# Editing a nanobody against a LuxR-type helix-turn-helix domain

The target was an HTH luxR-type domain-containing protein from Chloroflexota.

Target sequence: MRKNSLLPNSFSEREQEVFQLLLQGLSNKEIASTLGICQKTVEKHLANIYIKIGASSRAEAIVWYLEKGRDFPT

Starting nanobody, numbered sequentially along the chain: QVQLVESGGGLVQAGGSLKVSCAASGRTFSIAAYAWFRQAPGKEREFVSGIVRGGDTYYADSVKGRFTISRDNTKNTVSLQMDSLKPEDTAVYYCAAVVPNPGGSSGDLFVDYWGQGTQVTVSS

The two are predicted to dock like this:
């Protein structure tokens, strides 16, 4: 498992912001509005995020974080 | 700064139903998602179900179709209705709240807050 090289240190600062809003359930338009960037830029960030975590959709990215994307307490 | 308290665990026969609940307090408006996890003796803690602020729900394959997560924003509670229970569902069930970390020096995207857990036991 290459967890540490993919999370969260693998995400750029902007990718982190995009992913945090994604998990809150914001649409691409809402993310773009919140960050003051265009929707195509959000789409590019999401595409990069999906490649980094091995997801092929928004739903897969959310499930990835909920299931696998963090350390559990011991 | 979120506190979570689970309730509703207990003993139930296979094929039965049980509802566990999680009451959140503190800065509850910061919560991006709630999730349920479970841990059986000698096993790793595993994801069961989640609900994001926007209302979309997510389930592990092993519980899909049998478990239903819901949220009451008025009471700041999240619940997990568990139907068609099997002995392999026996575990301590933990509620978690996922809060965005604004990109601090720790590097984590989110901070997780955990409840104490509630025991669910399914007898055969």

All structures and outcomes here are computed predictions, and none has been checked by experiment.

## CDR2 and the far end of CDR3

The first mutant, Tyr58→Trp, ranked far worse than the starting design. In the nanobody's CDR2, Tyr58 had rested on a nonpolar helical patch of the target: Ala59, Ile62, Val63 and Leu66. With tryptophan, no reliable pose emerged. The larger ring may have been too bulky for that spot.

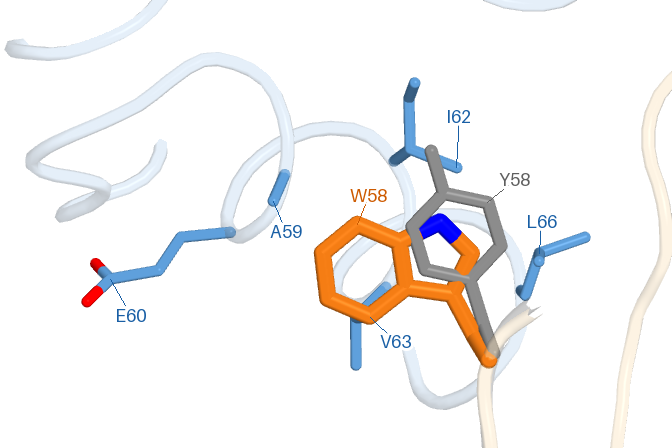
Tyr58→Trp, overlaid on the starting pose near target Ala59, Ile62, Val63 and Leu66, with the old side chain gray, the new one orange and target residues blue. Throughout, dashed lines are the polar contacts of just the one model drawn; only those that persist from model to model count as bonds in the text.

Asp108→Tyr/Leu109→Thr, in CDR3, underperformed in silico. Asp108 had only grazed target Pro8, whereas the tyrosine lay against Gln16, Glu17 and Gln20 and hydrogen-bonded to Glu17. Threonine kept the backbone hydrogen bond to target Gln20 but traded leucine's packing on Pro8, Phe11, Gln16 and Phe19 for Leu6. The pose shifted, bringing CDR3 against the target's N-terminal tail. The new contacts perhaps failed to repay the lost hydrophobic packing.

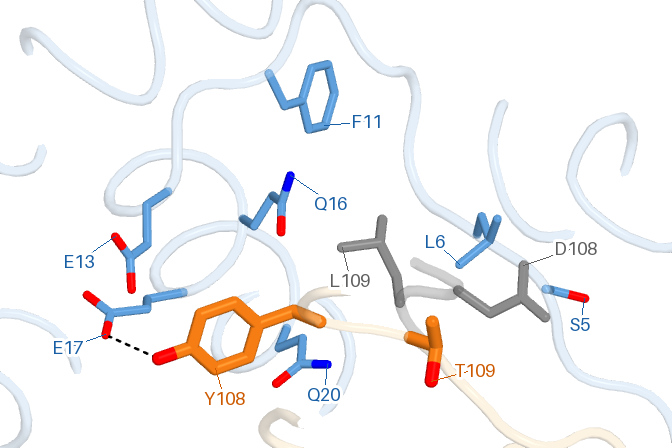
Asp108→Tyr/Leu109→Thr with target Leu6, Phe11, Gln16, Glu17 and Gln20.

Tyr58→Glu ranked far below the starting design and could not be placed on the target with confidence. It swapped the ring for a charge beside target Ile62, Val63 and Leu66, where a carboxylate would probably lose water without finding a partner.

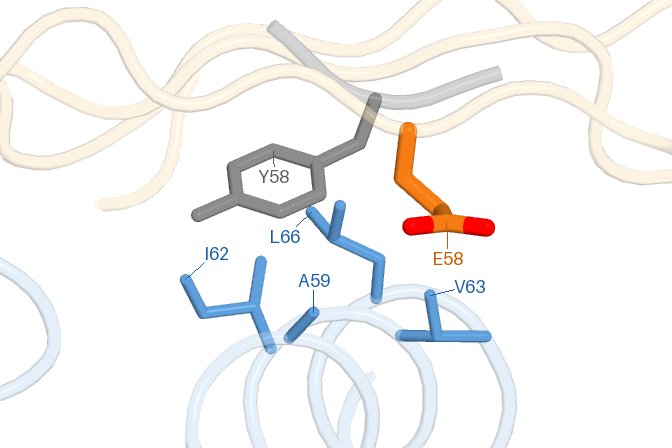
Tyr58→Glu beside target Ala59, Ile62, Val63 and Leu66.

Phe110→His also ranked worse. This CDR3 phenylalanine had nestled among target Phe19, Gln20, Leu23 and Tyr65, and the mutant's binding mode was uncertain. Histidine is aromatic too, but likely too small and polar for such a greasy site.

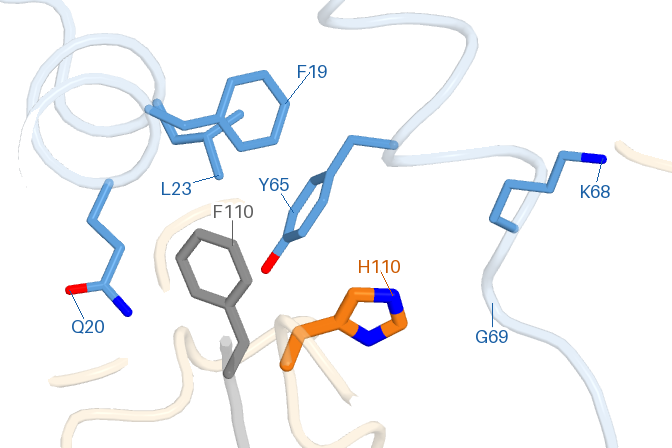
Phe110→His among target Phe19, Gln20, Leu23 and Tyr65.

Gly107→Ser outperformed the starting design in silico and became the current lead. The contacts do not explain why. Glycine had brushed target Pro8 and serine merely brushed Leu6, while the nanobody lost Asn101's backbone hydrogen bond to Gln20 and Leu109's packing on Phe19. Replacing a flexible glycine may have steadied CDR3.

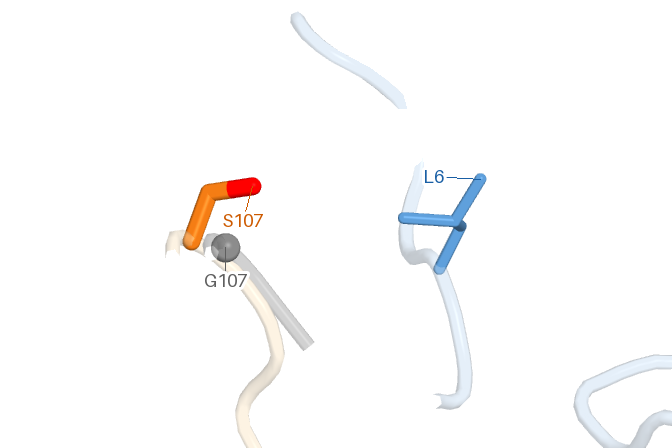
Gly107→Ser near target Leu6.

With Leu109→Tyr, the design ranked far worse than the current lead, in which the leucine touched target Leu7 and Gln16. Tyrosine kept Gln16 and the backbone bond to Gln20 but lost Leu7, and framework Gln39 picked up target Phe72. These changes seem small for so large a drop, though a rigid, polar-tipped ring may fit poorly where a branched aliphatic chain had sat.

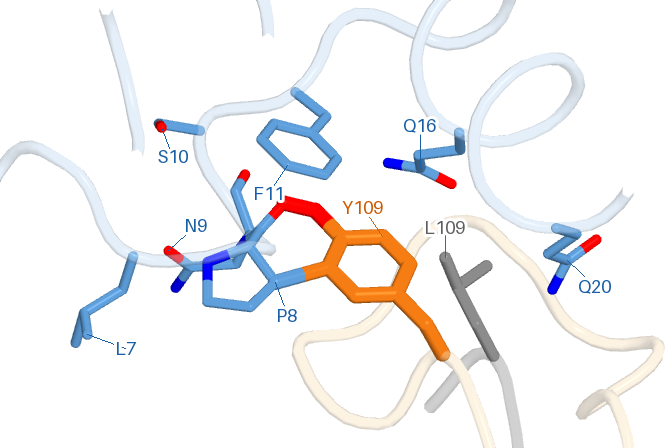
Leu109→Tyr with target Leu7, Phe11, Gln16 and Gln20.

Val98→Tyr/Asp108→Gly/Leu109→Gln underperformed badly in silico. In the current lead, these CDR3 residues had touched the target at Leu23, at Ser5, and at Leu7 and Gln16, respectively. The mutant had no dependable pose. Added bulk, a looser backbone and a lost hydrophobic side chain were all plausible causes, and their effects could not be separated.

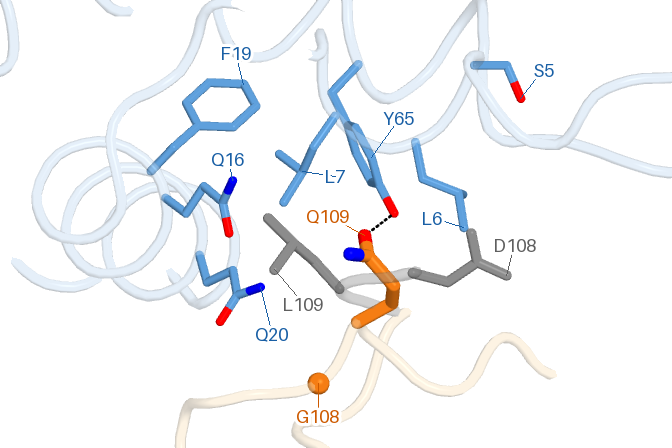
The Asp108→Gly and Leu109→Gln edits near target Ser5, Leu7, Gln16 and Gln20.

## Around the CDR3 loop and its neighbors

Phe29→Asp/Asp112→Phe ranked better and took over as the current lead. Position 29, in CDR1, made no lasting contact with the target in either form. At the base of CDR3, Asp112 gave up a salt bridge with target Arg70, and the phenylalanine settled against Tyr65, Gly69 and Phe72. Nanobody Leu109 regained Phe19, the Phe110 backbone hydrogen-bonded to Tyr65, and Trp114 reached Thr74. Aromatic packing may have been worth more here than the ion pair, although neither edit was tested alone.

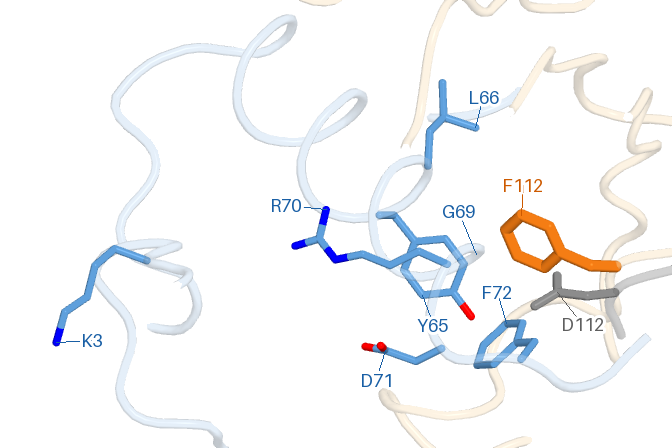
Asp112→Phe with target Tyr65, Gly69, Arg70 and Phe72.

Gly103→Pro outperformed that design in silico and was carried forward. The glycine had no persistent target contact, but proline leaned on target Glu17, and the neighboring Gly104 gained a backbone hydrogen bond to Gln16. Proline restricts the backbone, so it may have helped hold this glycine-rich stretch of CDR3 against the helix.

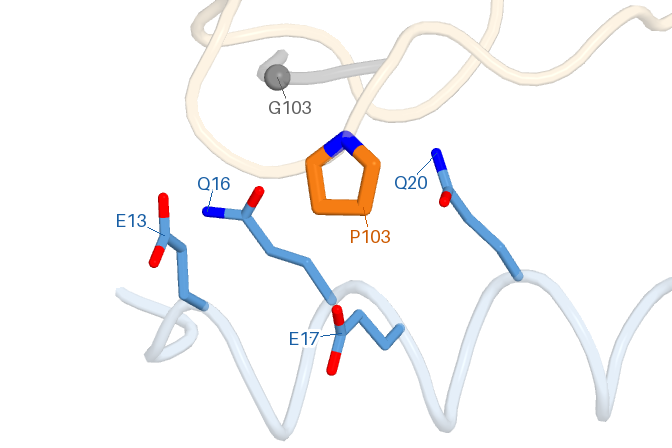
Gly103→Pro beside target Glu13, Gln16, Glu17 and Gln20.

Ala32→Ser/Tyr58→Phe/Val98→Leu ranked better again, and all three edits joined the current lead. In CDR1, serine kept alanine's packing on target Gln24 and added a hydrogen bond to it. Phe58 covered Ala59, Ile62 and Val63 just as tyrosine had, without the hydroxyl. Val98 had by then scarcely reached target Leu23 and Leu66, whereas the longer leucine packed against both and against Tyr65.

The framework contacts rearranged too: Arg45 and Tyr94 met target Phe72, which Phe112 left, Phe37 moved from Arg70 to Glu67, and Trp114 lost a hydrogen bond to the Pro73 backbone. Each edit made chemical sense, but the gain belonged to the set.

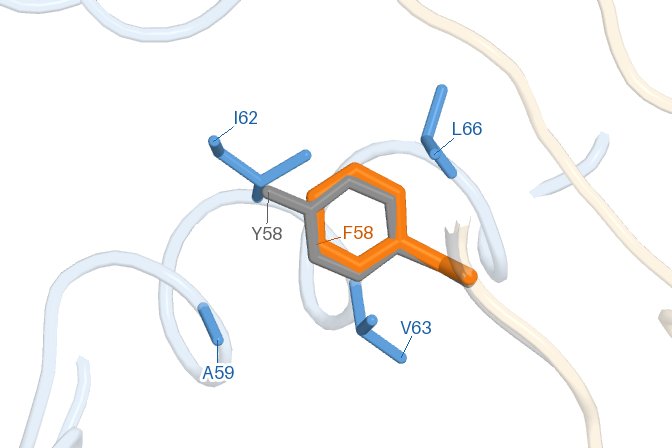
Tyr58→Phe against target Ala59, Ile62, Val63 and Leu66.

Pro103→Arg/Ser107→Gly/Asp108→Gly ranked worse. Arginine touched target Glu13 in place of Glu17 but formed no salt bridge, and position 107 stayed clear of the target. In the current lead, Asp108 had come to form a salt bridge with target Arg70, despite the like-charged Asp71 nearby. Glycine lost this and only skimmed Thr74. Nanobody Phe37 and Leu98 also shed contacts. The missing charge and a floppier loop could both have contributed.

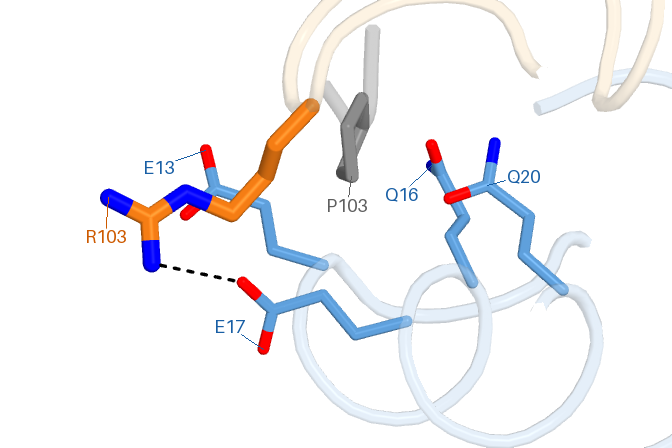
Pro103→Arg near target Glu13, Gln16 and Glu17.

## The site between target Phe19, Leu23 and Tyr65

Phe110→Ala ranked far below the current lead. The ring had packed on target Phe19, Gln20, Leu23 and Tyr65, with a backbone hydrogen bond to Tyr65. Alanine retained only a faint touch on Tyr65. Nanobody Leu109 gained some packing, but Ser32 and Val52 lost interactions with Gln24, and Pro100 with Gln20. The ring thus appeared to anchor its neighbors as well as fill its own site.

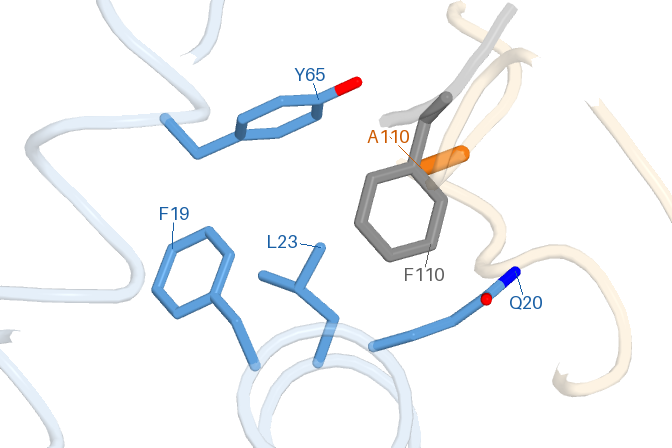
Phe110→Ala with target Phe19, Gln20, Leu23 and Tyr65.

Ser107→Lys/Phe110→Leu likewise underperformed by a wide margin in silico. Lysine, like serine, found no stable partner on the target. Leucine preserved the contacts with Leu23 and Tyr65, including the backbone bond, but missed Phe19 and Gln20, and Ser32's hydrogen bond to Gln24 was lost. The lysine's share is unknown, but together with the histidine and alanine results, this suggested that the site needs both the size and the nonpolar face of phenylalanine.

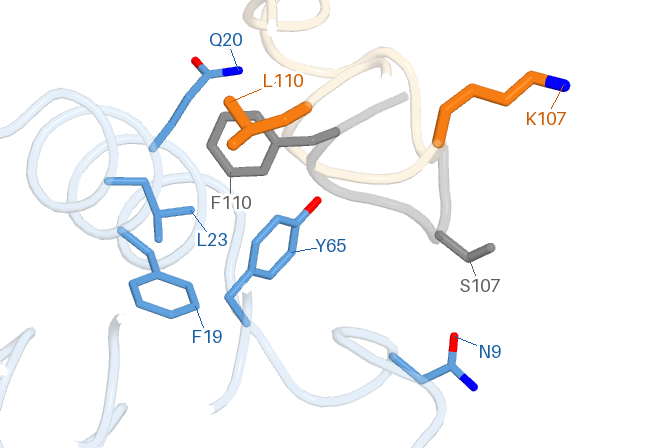
Ser107→Lys/Phe110→Leu with target Asn9, Phe19, Gln20, Leu23 and Tyr65.

## The middle of CDR3

Ser107→Pro ranked about level with the current lead, so serine stayed. Neither residue held a contact with the target. The tie fit the idea that the earlier gain came from removing glycine's flexibility, with no particular need for a hydroxyl.

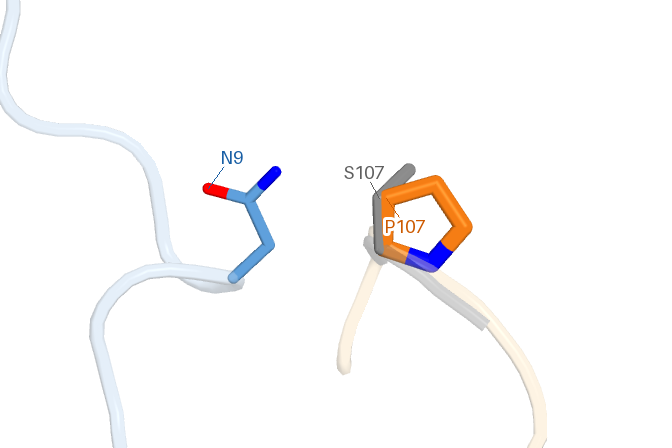
Ser107→Pro near target Asn9.

Pro103→Ser made no real difference to the ranking, and proline was retained. Serine lost the packing on target Glu17, and nanobody Pro100 came away from Gln20. The Glu17 contact was therefore probably not why proline had beaten glycine. A residue less flexible than glycine may have been enough.

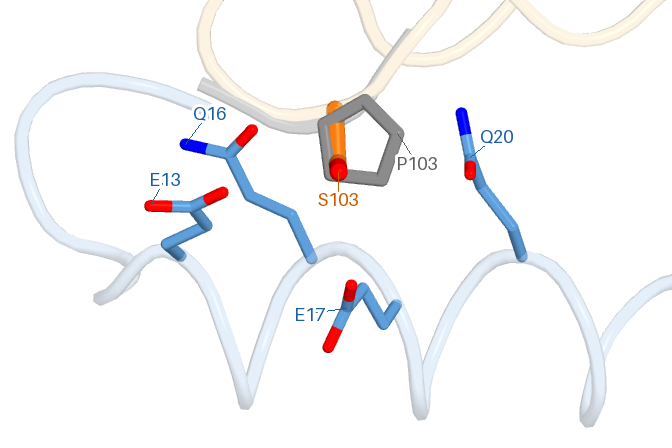
Pro103→Ser beside target Gln16, Glu17 and Gln20.

Gly104→Ser performed much like the current lead in silico and was not kept. The backbone hydrogen bond to target Gln16 survived, and the new side chain touched Glu13 to no evident benefit. Not every glycine in this loop gained from replacement.

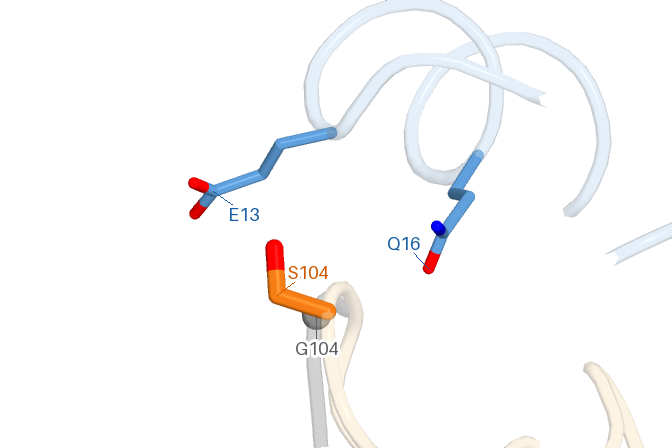
Gly104→Ser with target Glu13 and Gln16.

## Contacts at target Gln24, Val63 and Arg70

Ser32→Thr ranked worse. Threonine packed on target Leu23 as well as Gln24 but lost serine's hydrogen bond to Gln24. Nanobody Leu98 lost Leu23, and the contacts around target Phe72 were reshuffled. The extra methyl group may have turned the hydroxyl away and crowded the neighboring leucine.

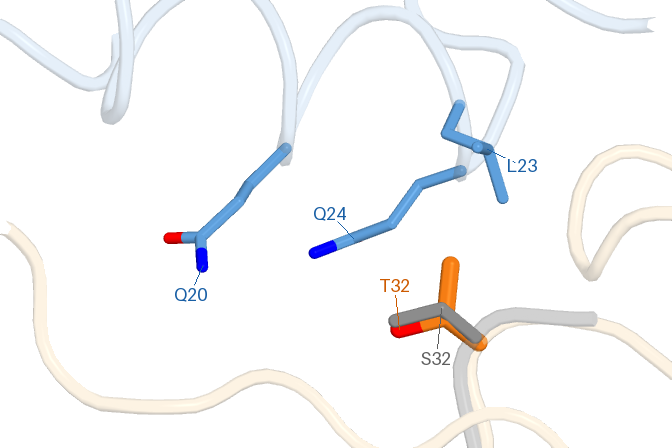
Ser32→Thr with target Gln20, Leu23 and Gln24.

Phe58→Trp underperformed the current lead in silico. This time tryptophan did yield a pose, keeping target Ile62 and Val63 and reaching Leu66 at the cost of Ala59. Having fallen short of both tyrosine and phenylalanine, it seemed a poorer fit for this patch than a single six-membered ring.

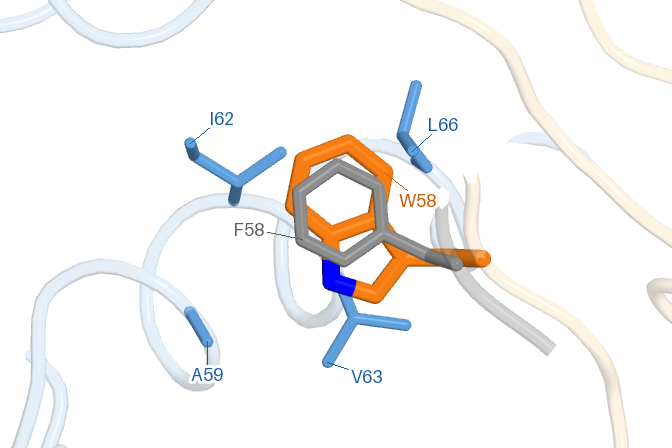
Phe58→Trp against target Ala59, Ile62, Val63 and Leu66.

Asp108→Asn ranked worse. Asparagine stayed against target Arg70 and hydrogen-bonded to Tyr65 and the backbone of Gly69 and Arg70, but it could not form the salt bridge. Nanobody Trp114 gained packing on Arg70, while Phe37 and Arg45 lost contacts. Since the two side chains are nearly the same shape, the charge apparently mattered more than the new hydrogen bonds or any relief from repulsion by target Asp71.

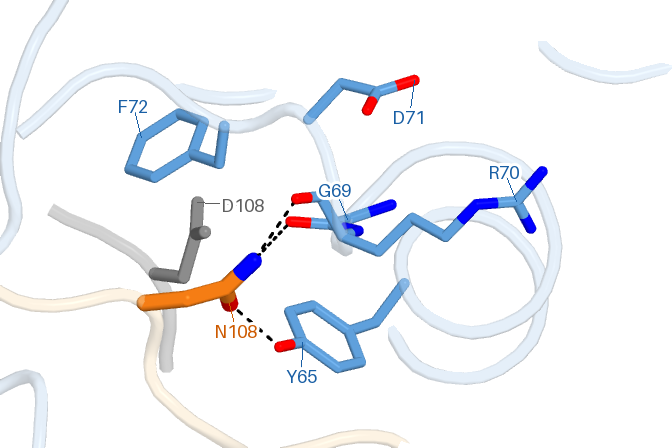
Asp108→Asn with target Tyr65, Gly69, Arg70 and Asp71.

## The nanobody and its target

The best design overall carried Phe29→Asp/Ala32→Ser/Tyr58→Phe/Val98→Leu/Gly103→Pro/Gly107→Ser/Asp112→Phe. It ranked far better than the starting nanobody, and its interface was predicted with confidence.

Final sequence: QVQLVESGGGLVQAGGSLKVSCAASGRTDSISAYAWFRQAPGKEREFVSGIVRGGDTFYADSVKGRFTISRDNTKNTVSLQMDSLKPEDTAVYYCAALVPNPPGSSSDLFVFYWGQGTQVTVSS

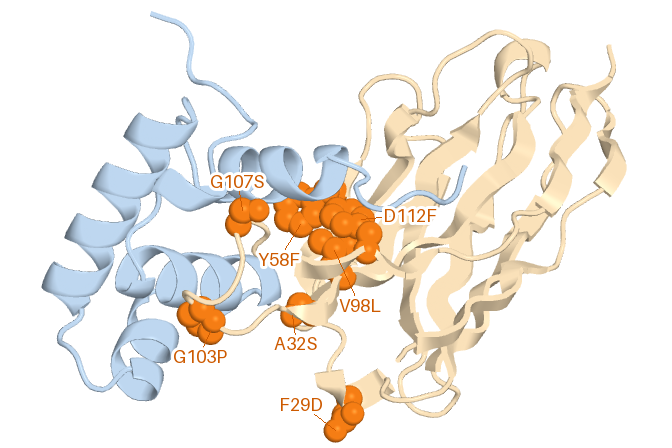
The whole final complex, with the target pale blue, the nanobody pale orange and the side chains that differ from the start as orange spheres.

The predictions favor a hydrophobic center built on nanobody Phe110 and Leu109, covering target Phe19, Leu23 and Tyr65 and secured by backbone hydrogen bonds to Gln20 and Tyr65. Every mutant that altered either residue ranked worse. Next to them, the best design placed leucine at 98 against target Leu23 and Leu66, and phenylalanine at 112 against Tyr65 and the loop after it, though both arrived alongside other edits. Framework Phe37, Arg45, Phe47, Tyr94 and Trp114 covered the target from Leu66 to Pro73 and were never varied.

Around that center, the predictions favor phenylalanine or tyrosine at nanobody position 58 for target Ala59, Ile62 and Val63, a small serine at 32 for Gln24, and a negative charge at 108 for Arg70. At 103 and 107, either proline or serine looks preferable to glycine. They argue against tryptophan or glutamate at 58, threonine at 32, tyrosine at 109, a neutral amide at 108, and anything smaller or more polar than phenylalanine at 110.